The target was a phage-like protein from Pseudomonadaceae.

Target sequence: MTHRQTYTVLIPFPTGGGHWSTVGEELDLLDIEASALRTAGRLELTSVLAAKDTTPAKKATTKKAD

Starting antibody Fv, numbered sequentially along each chain: VH: QVQLVQSGAEVKKPGSSVKVSCKASGGTSIINAISWVRQAPGQGLEWMGWILIRFGETNYAQKFQGRVIITADESSNTAYMELNSLKSEDTAVYYCAKKGIRRGPGGHPVYVLGLGIWGQGTMVTVSS VL: DIVLTQTPLSLPVSLGDQASISCRSSQSVVNSNGNTLLHWYLQKPGQSPKLLIYKVSNRYSGVPDRFSGSGSGTDFTLKISRVEAEDLGVYFCSQLVPGDRYTFGAGTKLELK

All structures, and the effect of every change, were computed rather than measured.

The first variant combined VH L52F with VH K99S and ranked far lower than the starting sequence. VH Leu52, in CDR-H2, had rested against the target's Ile11, while VH Lys99, in CDR-H3, had hydrogen-bonded to the target's Thr22 and the backbone of Val23. Serine probably could not span that distance, although the larger ring may also have mattered. The variant could not be placed reliably on the target.

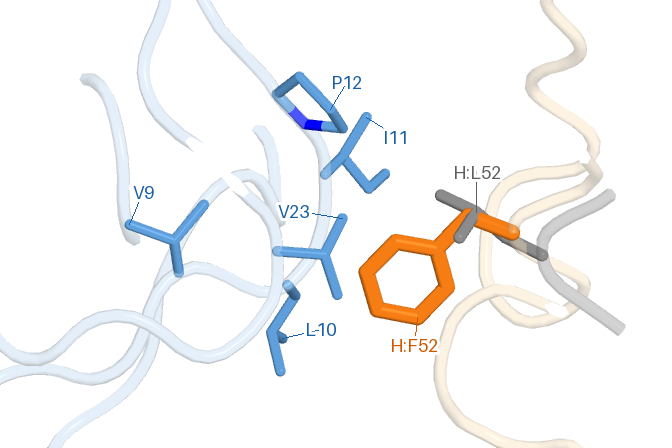
VH L52F overlaid on the earlier pose near target Leu10, Ile11 and Pro12, with the old side chain gray, the new one orange and target residues blue. Dashes in these pictures mark polar contacts in a single prediction; the text follows the consensus of the predictions, so the two can differ.

VH T28N with VH K99R came out behind in the prediction. VH Thr28, in CDR-H1, had hydrogen-bonded to the target's Thr54. Arginine kept the charge of VH Lys99, but its broad, flat tip may have fitted poorly beside target Thr22 and Val23. The binding mode became uncertain, and the two effects could not be separated.

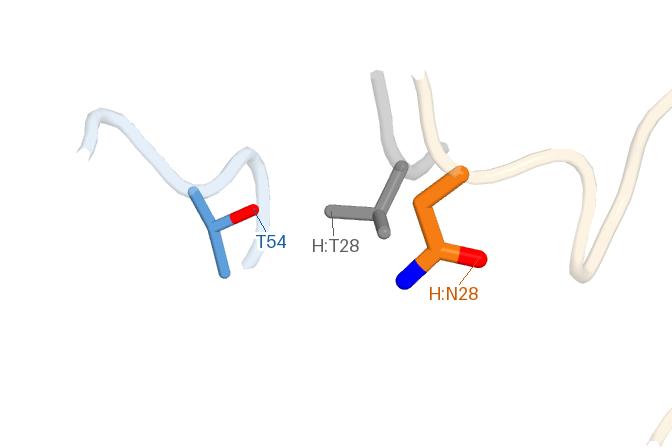
VH T28N overlaid on the earlier pose beside target Thr54.

The predicted effect of VH L113F with VL N35D was negative. VH Leu113, in CDR-H3, had lain across the target's Thr22, Gly24 and Glu25, and VL Asn35, in CDR-L1, had hydrogen-bonded to that same glutamate. No dependable pose emerged, but aspartate would have replaced a hydrogen-bond donor with a repelling charge, and phenylalanine may have crowded the strand.

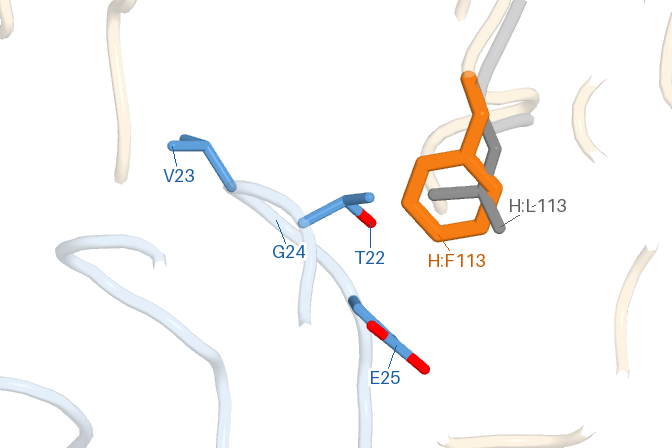
VH L113F with target Thr22 through Glu25.

VH W50D and VH K99H together were computed to be strongly unfavorable, leaving the complex poorly defined. VH Trp50, in CDR-H2, had covered the target's Pro12, and a small charged group is a poor substitute for an aromatic face against proline. Histidine also lacked the reach of VH Lys99 toward target Thr22 and Val23.

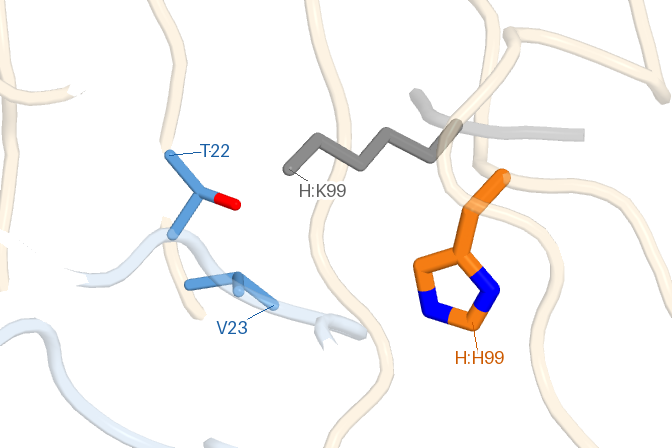
VH K99H with target Thr22 and Val23.

A variant carrying VH T28Y and VH E57N ranked about level with the parent sequence, which was retained. VH Tyr28 traded the hydrogen bond to target Thr54 for contact with Asp53. In CDR-H2, VH Asn57 gave up the glutamate's salt bridge to target Arg42 and only grazed Ile11. Elsewhere, VL Asp100 lost its packing against target Val23. Either the old interactions contributed little, or the tyrosine offset their loss.

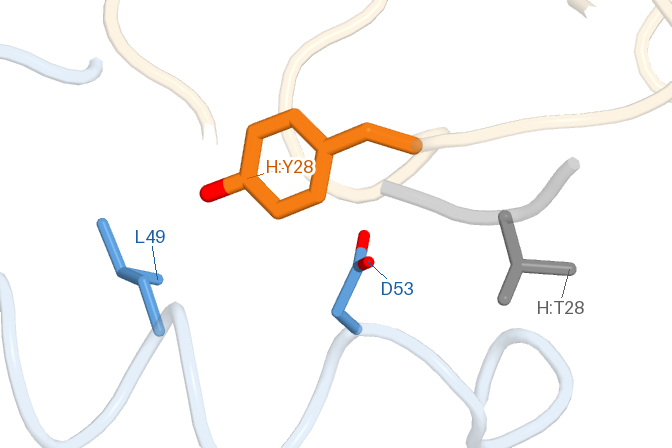
VH T28Y near target Leu49 and Asp53, with the old binder overlaid on the new pose.

Pairing VH E57W with VL L37H underperformed badly in silico, and no pose could be trusted. Since the salt bridge to target Arg42 had just proved expendable, likelier causes were the bulk of tryptophan or the polar ring replacing VL Leu37, a CDR-L1 residue that had nestled against target Thr22.

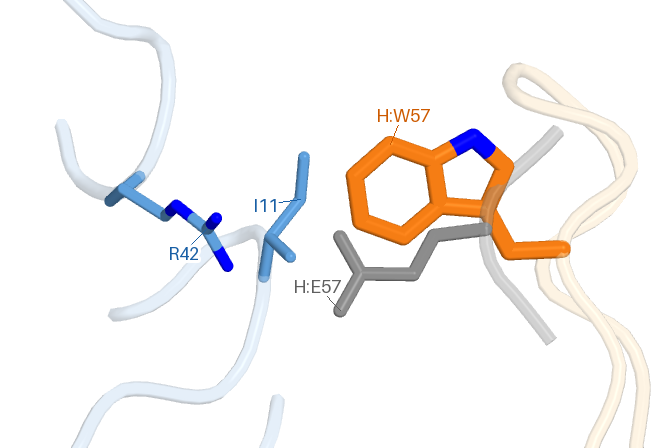
VH E57W with target Ile11 and Arg42.

VH E57L with VL G99S made little difference to the prediction and was not kept. VH Leu57 exchanged the salt bridge for hydrophobic contact with target Ile11. In CDR-L3, VL Gly99 had only skimmed the target's Pro12, Trp20 and Ser21, whereas serine settled against Trp20. The new packing may have balanced the lost charge pair.

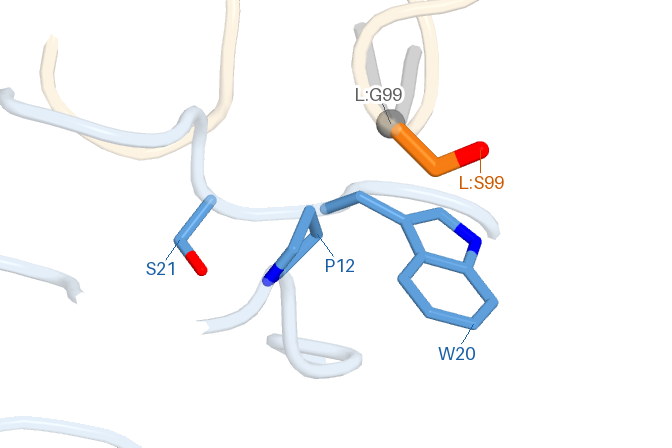
VL G99S with target Pro12, Trp20 and Ser21.

With VH H108N and VH L113R, the design fell far behind in the prediction. VH His108, in CDR-H3, had leaned on Ala50 in the target's helix, and asparagine offered less surface. Arginine might have paired with target Glu25, but the close approach to Gly24 probably suited compact leucine better. The docking was too uncertain to tell.

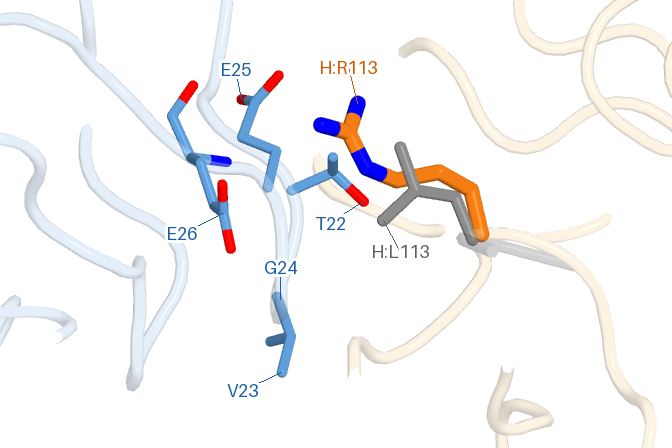
VH L113R overlaid on the earlier pose along target Thr22 through Glu26.

VH L52Y plus VL N31D ranked much lower, without a well-defined complex. VL Asn31, in CDR-L1, had been another hydrogen-bond donor to the target's Glu25, so aspartate again set like charges together. The tyrosine may also have pushed a hydroxyl into the nonpolar surroundings of target Ile11.

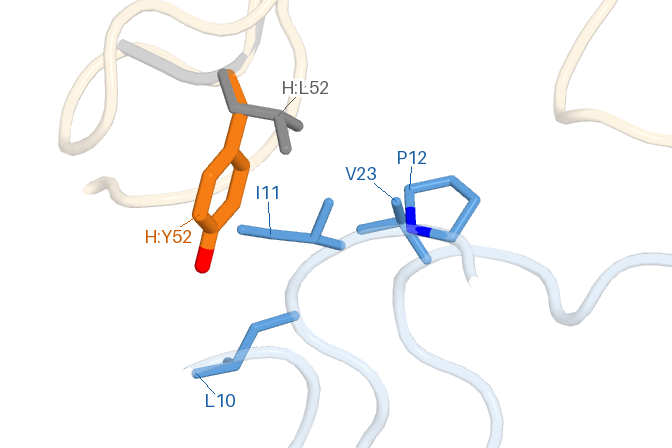
VH L52Y overlaid on the earlier pose near target Leu10, Ile11, Pro12 and Val23.

The combination of VH R103D and VL N31H was computed to be unfavorable, and its placement was unreliable. VH Arg103, in CDR-H3, had made no lasting contact with the target, so any effect of reversing its charge was presumably indirect. Histidine may have been too bulky to reproduce the bond from VL Asn31 to target Glu25.

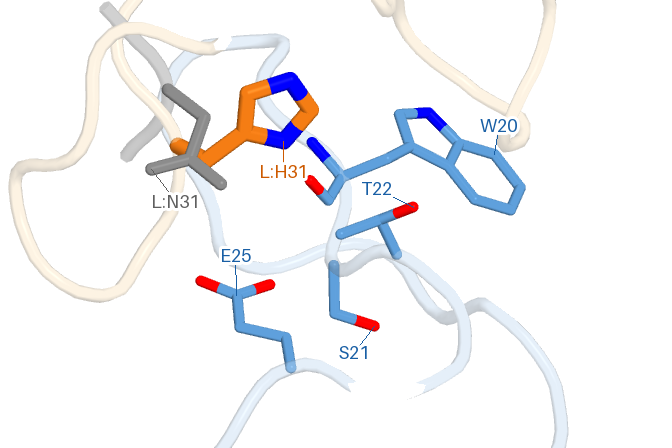
VL N31H with target Trp20, Ser21, Thr22 and Glu25.

For VH F55L with VL D100V, the predicted effect was strongly negative. VH Phe55, in CDR-H2, had covered the target's Leu10 and Ile11. VL Asp100, in CDR-L3, had fitted against target Thr22 and Val23, hydrogen-bonding to the former and to the backbone of the latter. Valine's side chain could form neither bond, a plausible reason why no clear pose remained, though the smaller leucine may have contributed.

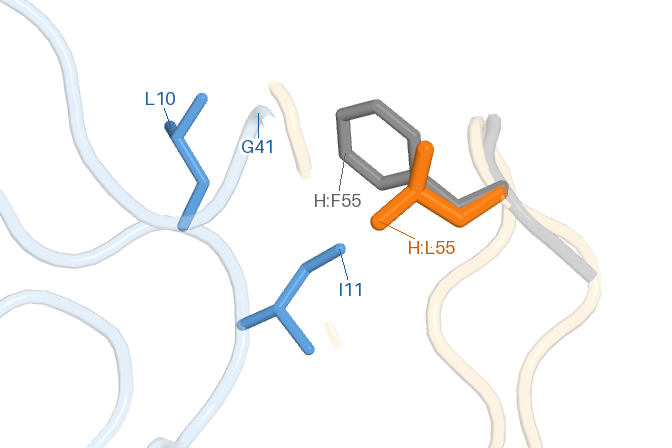
VH F55L overlaid on the earlier pose near target Leu10, Ile11 and Gly41.

VH L52F, now with VL N31G, performed about as well as the parent sequence in silico and was set aside. VH Phe52 reached target Leu10 as well as Ile11, while VH Phe55 lost Leu10 and VH Glu57 gained contact with Ile11. VL Gly31 merely brushed target Trp20, and both it and VL Asn33 lacked their former bonds to Glu25. VL Ser32 switched its hydrogen bonding from target Thr15 to the backbone of Trp20, perhaps compensating. The tolerance of phenylalanine here suggested that VH K99S had been the greater liability in the first variant.

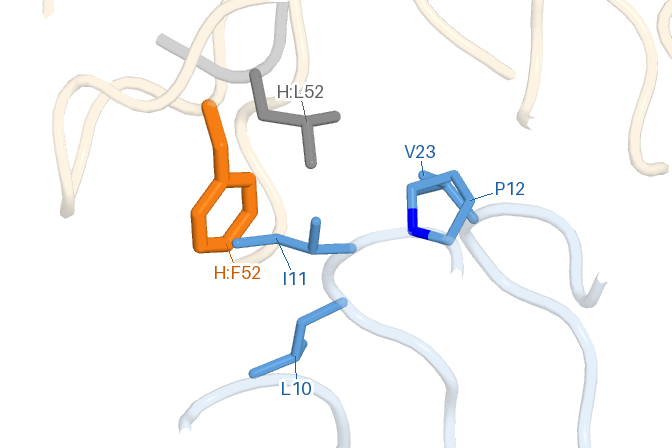
VH L52F with target Leu10, Ile11, Pro12 and Val23.

On its own, VL P98D came out ahead in the prediction and entered the parent sequence. This CDR-L3 proline had lightly touched the target's Trp20, and aspartate made similarly faint contact with Gly18 and Trp20. These contacts did not explain the gain, though removing proline may have relaxed the loop carrying VL Asp100.

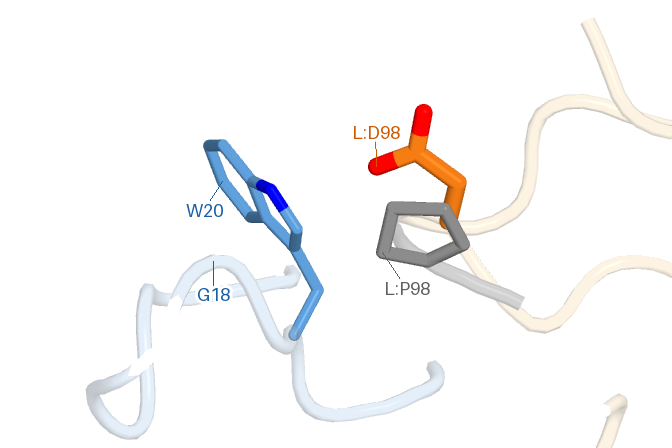
VL P98D with target Gly18 and Trp20.

VH L52I with VH F55Y ranked higher than this new parent sequence, and both changes were carried forward. Isoleucine preserved the hydrophobic contact with target Ile11. Tyrosine also lay against Ile11 but no longer against Leu10, and VL Asp100 lost its packing with target Val23. With no new contact to account for it, the gain may have reflected a subtler fit from either change.

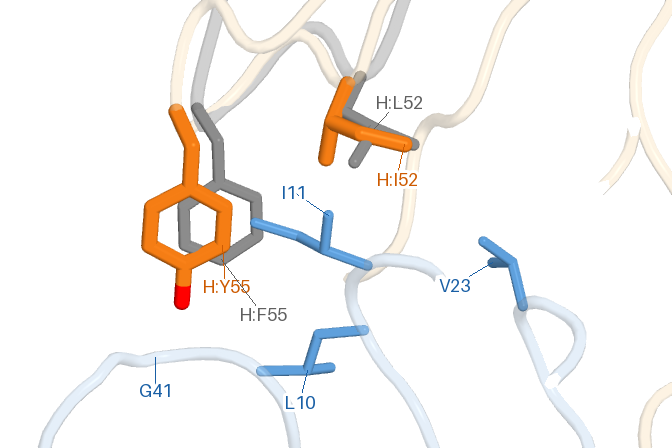
VH L52I and VH F55Y with target Leu10, Ile11, Val23 and Gly41.

Adding VH Y55R and VH R102T was computed to be favorable, and this variant became the parent sequence. VH Arg55 kept the contact with target Ile11 and added a hydrogen bond to the backbone of Ala40. Arginine suits such a site because its long stem can pack while its tip donates to a carbonyl. VH position 102, in CDR-H3, had no persistent target contact before or after, so the new bond was the more visible explanation, though it was not tested alone.

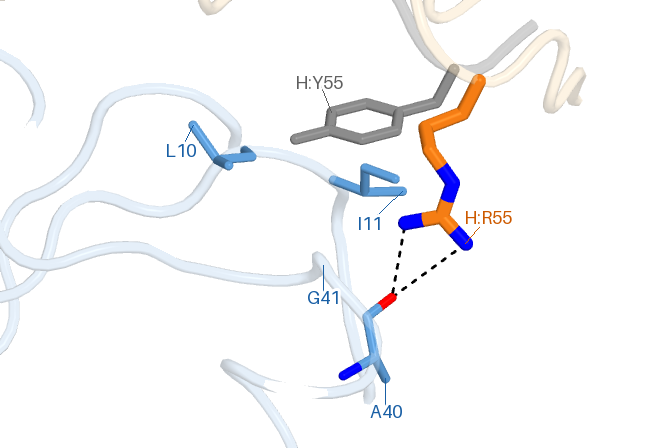
VH Y55R with target Leu10, Ile11, Ala40 and Gly41.

VL N35L with VL D100A ranked far below the parent sequence and yielded no credible pose. By then, VL Asp100 lay against the target's Pro12 and Thr22 and still hydrogen-bonded to Thr22 and the Val23 backbone. Nonpolar side chains could supply neither these bonds nor the one from VL Asn35 to target Glu25.

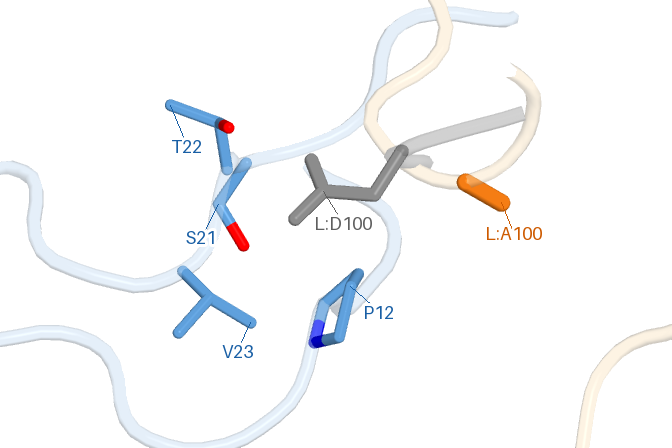
VL D100A overlaid on the earlier pose near target Pro12, Ser21, Thr22 and Val23.

Alone, VL D100S underperformed by a wide margin in silico, again leaving the binding mode unresolved. Serine is polar, but it is shorter and uncharged. This isolated change implied that the aspartate's reach or charge was needed at target Thr22 and Val23, consistent with the valine and alanine variants.

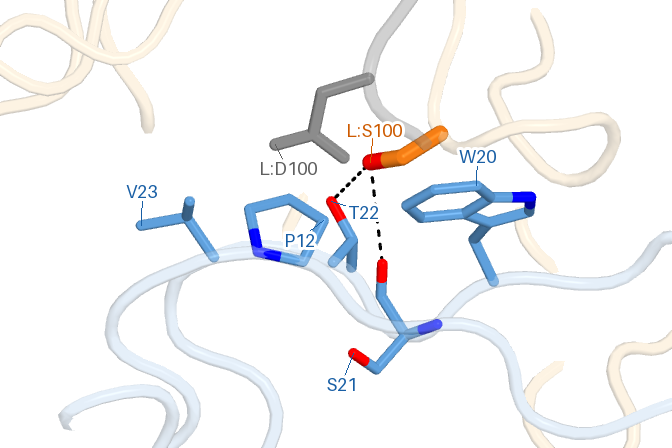
VL D100S with target Pro12 and Trp20 through Val23.

The best design carried VH L52I, VH F55R, VH R102T and VL P98D. It ranked far higher than the start and had a confidently predicted interface.

Final sequence: VH: QVQLVQSGAEVKKPGSSVKVSCKASGGTSIINAISWVRQAPGQGLEWMGWIIIRRGETNYAQKFQGRVIITADESSNTAYMELNSLKSEDTAVYYCAKKGITRGPGGHPVYVLGLGIWGQGTMVTVSS VL: DIVLTQTPLSLPVSLGDQASISCRSSQSVVNSNGNTLLHWYLQKPGQSPKLLIYKVSNRYSGVPDRFSGSGSGTDFTLKISRVEAEDLGVYFCSQLVDGDRYTFGAGTKLELK

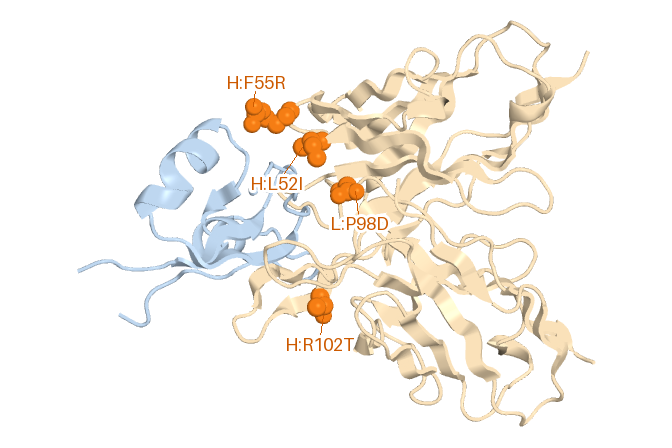
The final complex, with the target pale blue, the binder pale orange and side chains that differ from the start shown as orange spheres.

The predictions favored precise polar partners for the target's Thr22 and Val23 backbone: aspartate at VL 100 and, on evidence from paired changes only, lysine at VH 99. Target Glu25 was met by neutral donors at VL Asn31, Asn33 and Asn35, with VH Leu113 and VL Leu37 packing nearby. The target's Leu10–Pro12 loop was matched by hydrophobic VH Ile31, Ile52 and Trp50, and by VH Arg55, which also reached the Ala40 backbone. Aspartate was preferred to proline at VL 98, while VH 28 and the salt bridge from VH 57 appeared negotiable.

The clearest change to avoid was replacing VL Asp100. Lower-ranked pairs also argued against acidic residues facing target Glu25, substitutes for VH Lys99, larger side chains at VH 113, and polar replacements for VH Trp50 or VL Leu37.